# Side-chain requirements of a minibinder against mitochondrial dimethyladenosine transferase 1

The target was mitochondrial dimethyladenosine transferase 1 from Onchocercidae.

Target sequence: YVTFQVVEKVCRRIFNYRQKYVIKGVRSLYPKELAKDLADDLLERCRIDPTTTAICLGVEQFADVCYIYEEHCRKYPGVFLYEHSNQDRTLEELASLPNAIPPPNPFDKEFPSEGVKFSDAAALFHE

Starting minibinder: MSLRELLGPRRLAQYITRIMLYKSGKDYNEITERDIDEIVREARRELRRLGVEASESYARRVLKRIIEYLRANQ

All structures and outcomes described here were predicted by computation rather than measured in an assay.

## The first helix and its flanking loops

The binder substitution Gly8→Ala had a strongly negative predicted effect. Gly8, in the loop before the first helix, had only grazed target Phe118, and the variant could not be placed reliably on the target. The loop may need a backbone conformation that favors glycine, or lack room for a methyl group.

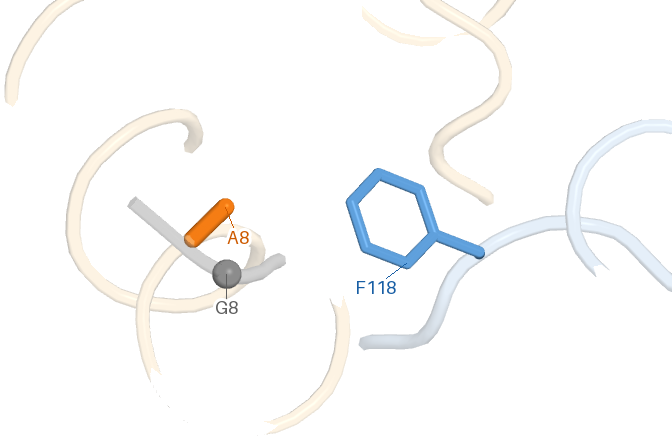
Gly8→Ala beside target Phe118, with the old residue gray, the new one orange and the target blue. These views use one predicted model apiece and draw its polar contacts as dashes; the text follows the consensus of the predictions, so the two can differ.

With Arg11→Pro/Tyr15→Phe, the modelled interface improved over the starting design, and this variant became the current lead. Pro11 lay against target Phe107, as the arginine had. Tyr15 had contacted target Thr3, Val7, Cys66 and Tyr67 and hydrogen-bonded to Glu70, whereas Phe15 settled among Val7, Phe62, Ala63 and Phe107. Losing the hydroxyl plausibly suited this nonpolar site, although proline, often tolerated near the start of a helix, may also have contributed.

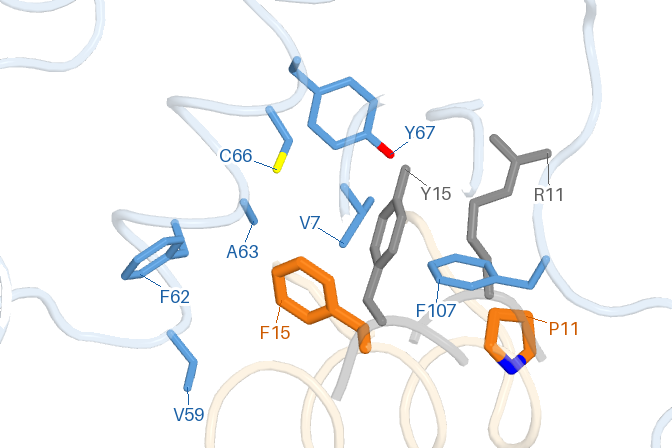
Arg11→Pro/Tyr15→Phe with target Val7, Phe62, Ala63, Tyr67 and Phe107.

Gly25→Ser/Leu50→Phe made predicted affinity much lower than that of the current lead. Ser25, in a loop, gained a hydrogen bond to target Arg18, and Phe50, in the second helix, pressed against target Val59 and Glu60, which leucine had only skimmed. Binder Leu3 lost its contacts with Val59 and Glu60, suggesting that the larger ring displaced a useful neighbor.

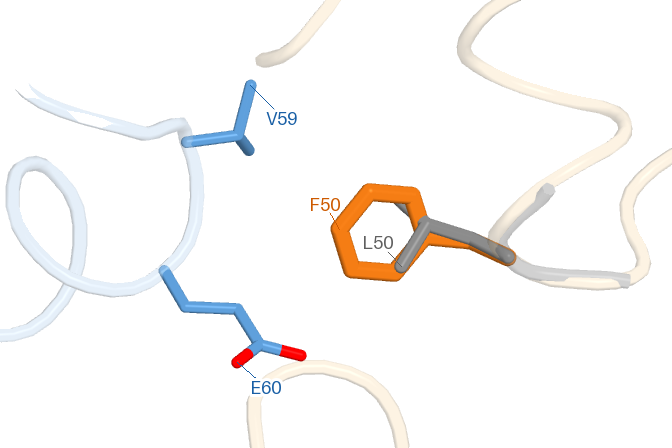
Leu50→Phe beside target Val59 and Glu60.

Leu12→Ile left the binder far less likely to bind, by the model. Leu12 had made marginal contact with target Phe118, and its isomer yielded no dependable complex. So light a contact hardly explains the loss, but branching close to the backbone may have disturbed the first helix.

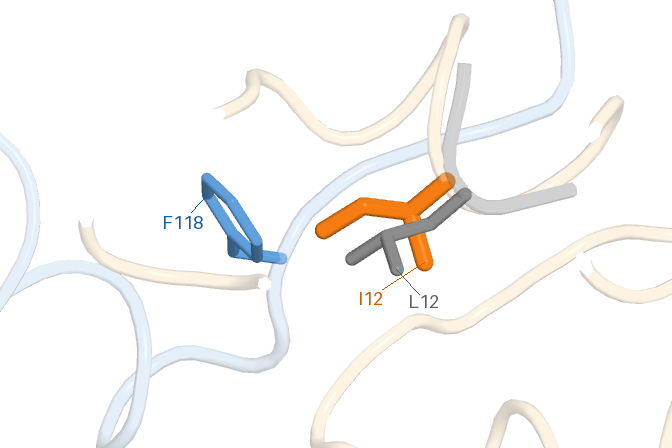
Leu12→Ile beside target Phe118.

After Tyr22→Trp/Gly25→Ala, the modelled interaction became much weaker. Tyr22 had hydrogen-bonded to target Glu8 and rested against Cys11, Arg12 and Phe15; the variant's position on the target was uncertain. Tryptophan is bulkier and lacks the hydroxyl, but the loss of the loop glycine near target Arg18 could equally have been responsible.

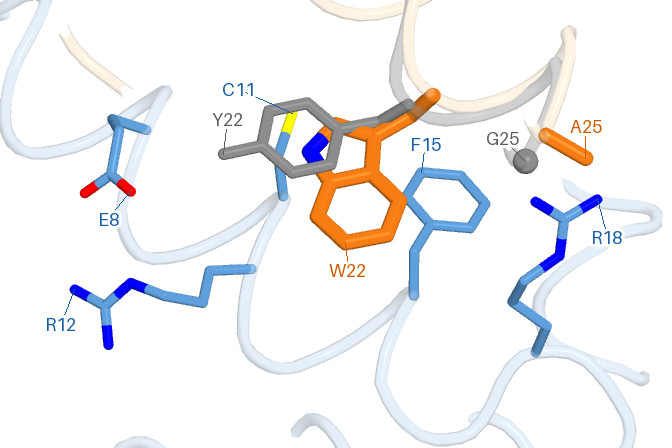
Tyr22→Trp/Gly25→Ala with target Glu8, Cys11, Arg12, Phe15 and Arg18.

The binder substitution Arg18→Leu raised predicted affinity and was carried forward. The arginine had lain against target Val7, Glu8 and Cys11; leucine kept Val7 and Glu8 and exchanged Cys11 for Phe4. Elsewhere, binder Ile19 reached Cys11 and binder Arg65 formed a salt bridge with target Glu110. A compact hydrophobic side chain probably suited this largely nonpolar patch better than a long, charged one.

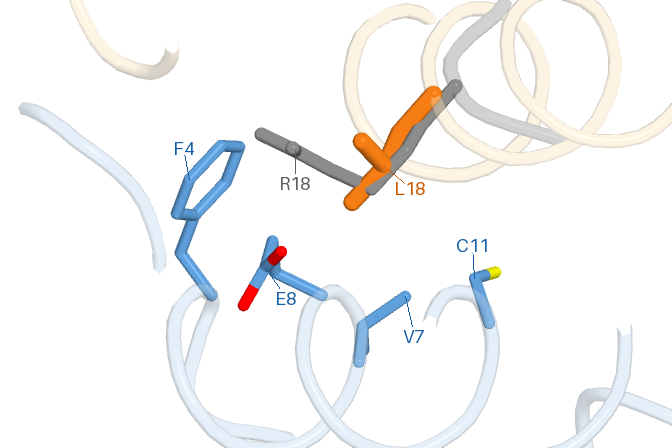
Arg18→Leu with target Phe4, Val7, Glu8 and Cys11.

## The paired strand and the third helix

With Glu53→His/Ala54→Val/Leu70→Met, the modelled interface deteriorated. In the binder's short strand, Glu53 had formed a backbone hydrogen bond with target Lys117 while Ala54 touched Val116. Their replacements instead lay near target Leu124, and binder Pro9 lost Val116 and Lys117, suggesting that the strand pairing had come apart. Met70, in the third helix, preserved the contact with target Glu8.

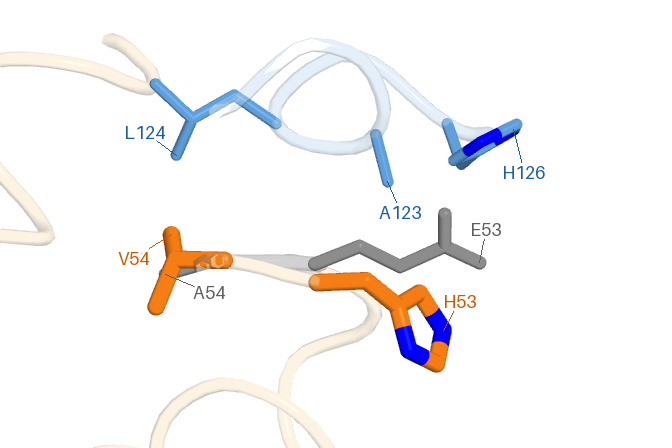
Glu53→His/Ala54→Val near target Ala123, Leu124 and His126, with the old binder superimposed on the new pose.

The predicted effect of Glu46→Gln/Glu53→Met/Leu70→Ser was negative. Met53 retained the backbone bond to target Lys117, but Gln46, in the second helix, scarcely reached target Val59, and Ser70 nearly lost target Glu8. Thinner packing at these sites may explain the result, though no substitution was tested separately.

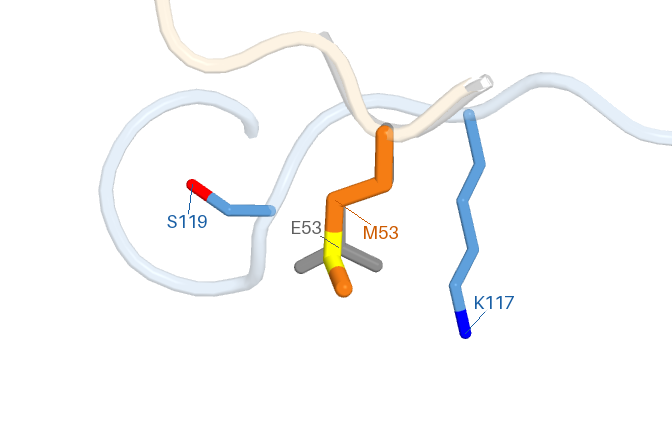
Glu53→Met beside target Lys117 and Ser119.

Leu18→Val/Glu53→Asp/Leu70→Gln lowered predicted affinity sharply. Val18 kept target Phe4 and Val7 but traded Glu8 for Cys11. Asp53 held the backbone bond to target Lys117 while losing the packing against it, and Gln70 added a hydrogen bond to target Glu8. Valine's modest helix propensity and aspartate's poor strand propensity may have outweighed that new bond.

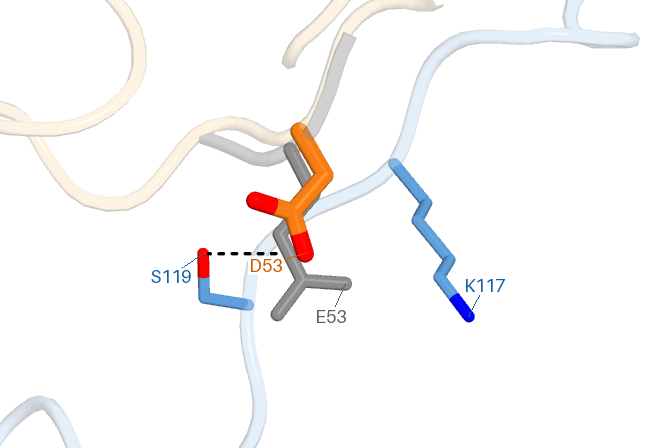
Glu53→Asp beside target Lys117 and Ser119.

## The helical face around target Phe4 and Cys11

Pro11→Lys/Leu18→Met left the modelled interaction essentially unchanged. Methionine covered the same target residues as leucine, namely Phe4, Val7 and Glu8, consistent with either hydrophobic side chain fitting there. Pro11 had no persistent contact in the current lead, and lysine merely brushed target Asn105 and Asp108. Neither substitution was retained.

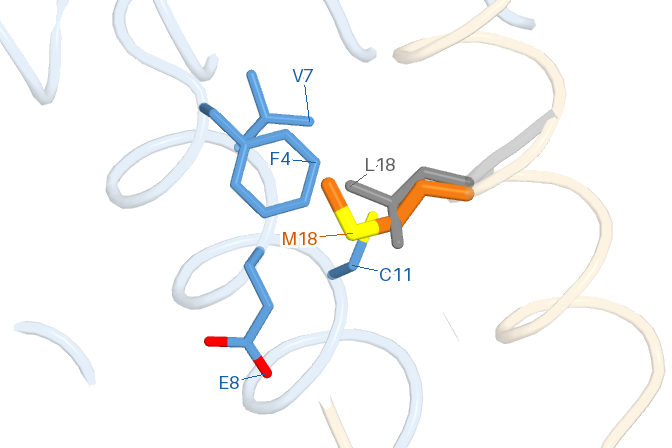
Leu18→Met with target Phe4, Val7, Glu8 and Cys11.

Tyr69→Thr was neutral in its predicted effect and was not adopted. Threonine still met target Phe4 from the third helix, so an aromatic ring appeared unnecessary here. The salt bridge between binder Arg65 and target Glu110 disappeared without evident cost.

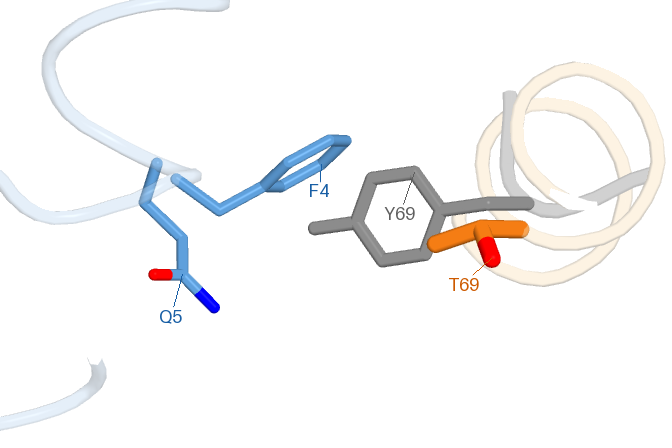
Tyr69→Thr beside target Phe4 and Gln5.

The Ile19→Asp/Tyr22→Lys/Glu53→Arg variant was much less likely to bind, according to the model, which found no reliable arrangement for the complex. Ile19 had occupied a nonpolar site formed by target Cys11, Val59 and Phe62, with Tyr22 alongside on Cys11 and Phe15. Burying charges there would probably be costly, although the strand substitution beside target Lys117 may have added charge repulsion.

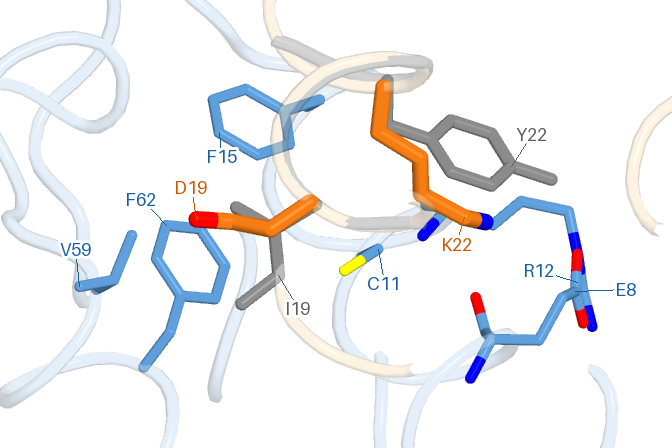
Ile19→Asp/Tyr22→Lys superimposed on the earlier design's pose, with target Glu8, Cys11, Phe15, Val59 and Phe62.

## The target segment around Val116

Arg49→Tyr/Ala54→Trp/Tyr58→Asp weakened the modelled interaction. Tyr49 gave up the arginine's salt bridge to target Glu60 and found no lasting partner. Tyr58 had hydrogen-bonded to the backbone of target Pro112 and covered Gly115 and Val116, whereas aspartate only approached Glu114 and Gly115. Trp54 remained on target Val116, so the losses at binder positions 49 and 58 seemed the likelier causes.

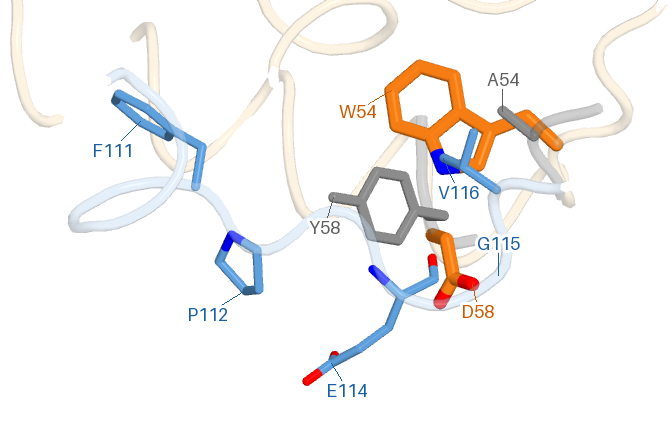
Ala54→Trp/Tyr58→Asp with target Phe111, Pro112, Glu114, Gly115 and Val116.

With Glu53→Tyr/Leu70→His, the modelled interface deteriorated severely. Tyr53 stayed paired with target Lys117 but lost Ser119, while His70 gained a hydrogen bond to target Glu8. Binder Ala54 left target Val116, and binder Tyr58 lost its bond to Pro112. Loosening around the strand may have contributed, but the contacts did not clearly account for so large a decline.

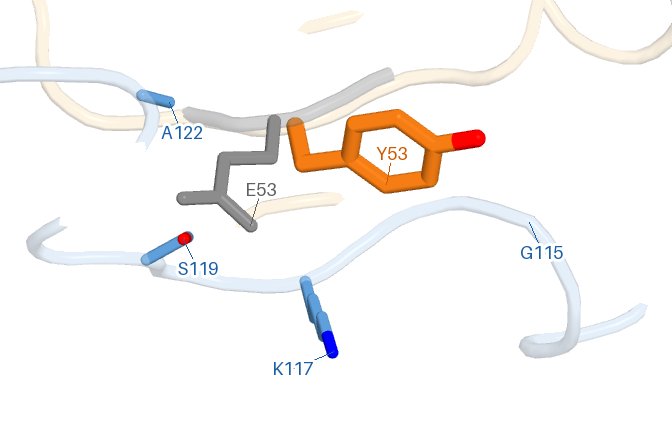
Glu53→Tyr with target Gly115, Lys117, Ser119 and Ala122.

## The nonpolar surfaces at target Phe62 and Phe118

Ile19→Val/Lys26→Arg/Ser55→Thr had a positive predicted effect, and the variant became the current lead. Val19 kept target Cys11 and Phe62 while releasing Val59, and binder Phe15 regained Phe62. Thr55, just after the strand, preserved the backbone hydrogen bond to target Gly115 and added packing against it. Loop position 26 had no stable target contact before or after. A closer fit at position 19 or 55 was plausible, but the effects could not be separated.

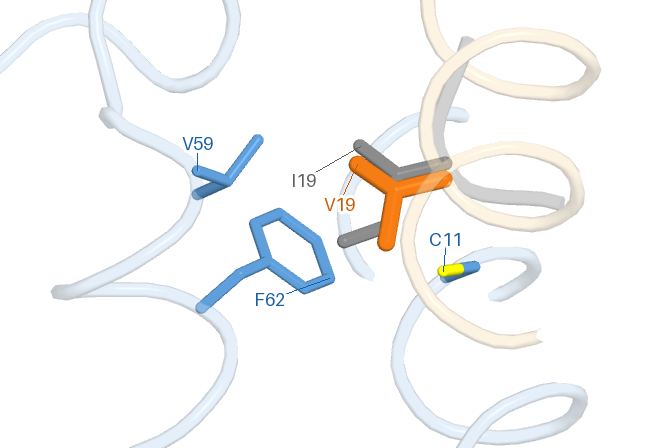
Ile19→Val with target Cys11, Val59 and Phe62.

For Leu12→Tyr/Ser24→Asp, predicted affinity was far lower. Leu12 had rested on target Phe118, whereas tyrosine made no sustained contact, and binder Leu3 lost target Val59 and Glu60. Position 24 stayed at the fringe of target Arg18. Together with the isoleucine variant, this suggested that position 12 depended on leucine's shape, although a cost from Asp24 could not be excluded.

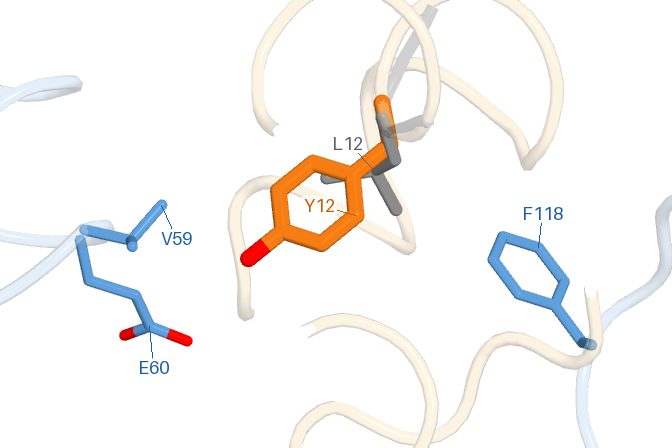
Leu12→Tyr with target Val59, Glu60 and Phe118.

## The interface as a whole

The best design carried Arg11→Pro/Tyr15→Phe/Arg18→Leu/Ile19→Val/Lys26→Arg/Ser55→Thr. Its interface was modelled with confidence, and its predicted affinity was far higher than that of the starting design.

Final sequence: MSLRELLGPRPLAQFITLVMLYKSGRDYNEITERDIDEIVREARRELRRLGVEATESYARRVLKRIIEYLRANQ

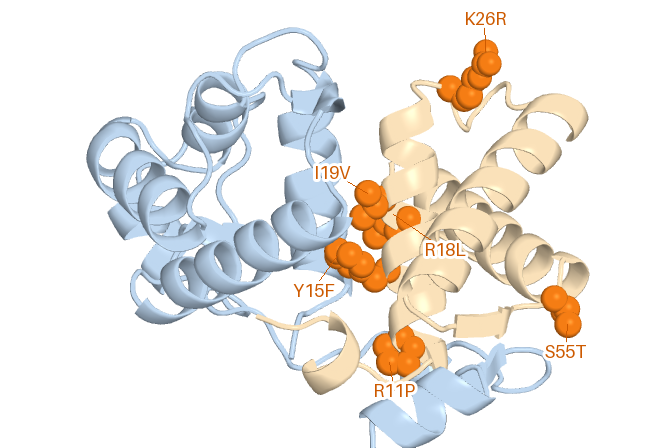
The final complex, with the target pale blue, the binder pale orange and side chains that differ from the start as orange spheres.

The predictions favored a first helix with a hydrophobic face: phenylalanine at binder position 15 against target Val7, Phe62 and Ala63, leucine or possibly methionine at 18 against Phe4 and Val7, and a compact aliphatic residue at 19 against Cys11 and Phe62. Binder Leu12 on target Phe118 and binder Tyr22, with its hydrogen bond to target Glu8, flanked this face.

They also favored backbone pairing of binder residues 51–55 with target residues 115–119, supported by binder Tyr58, and retention of the salt bridge from binder Arg49 to target Glu60. Every variant that replaced binder Glu53, Leu70 or Gly25 had lower predicted affinity, although none of these was changed alone. Positions 11 and 69 appeared more tolerant. The predictions argued against replacing Gly8 or Leu12 and, less directly, against charges at 19 and 22 or larger rings at 22 and 50. An added hydrogen bond at position 25 or 70 was not enough to offset the changes that accompanied it.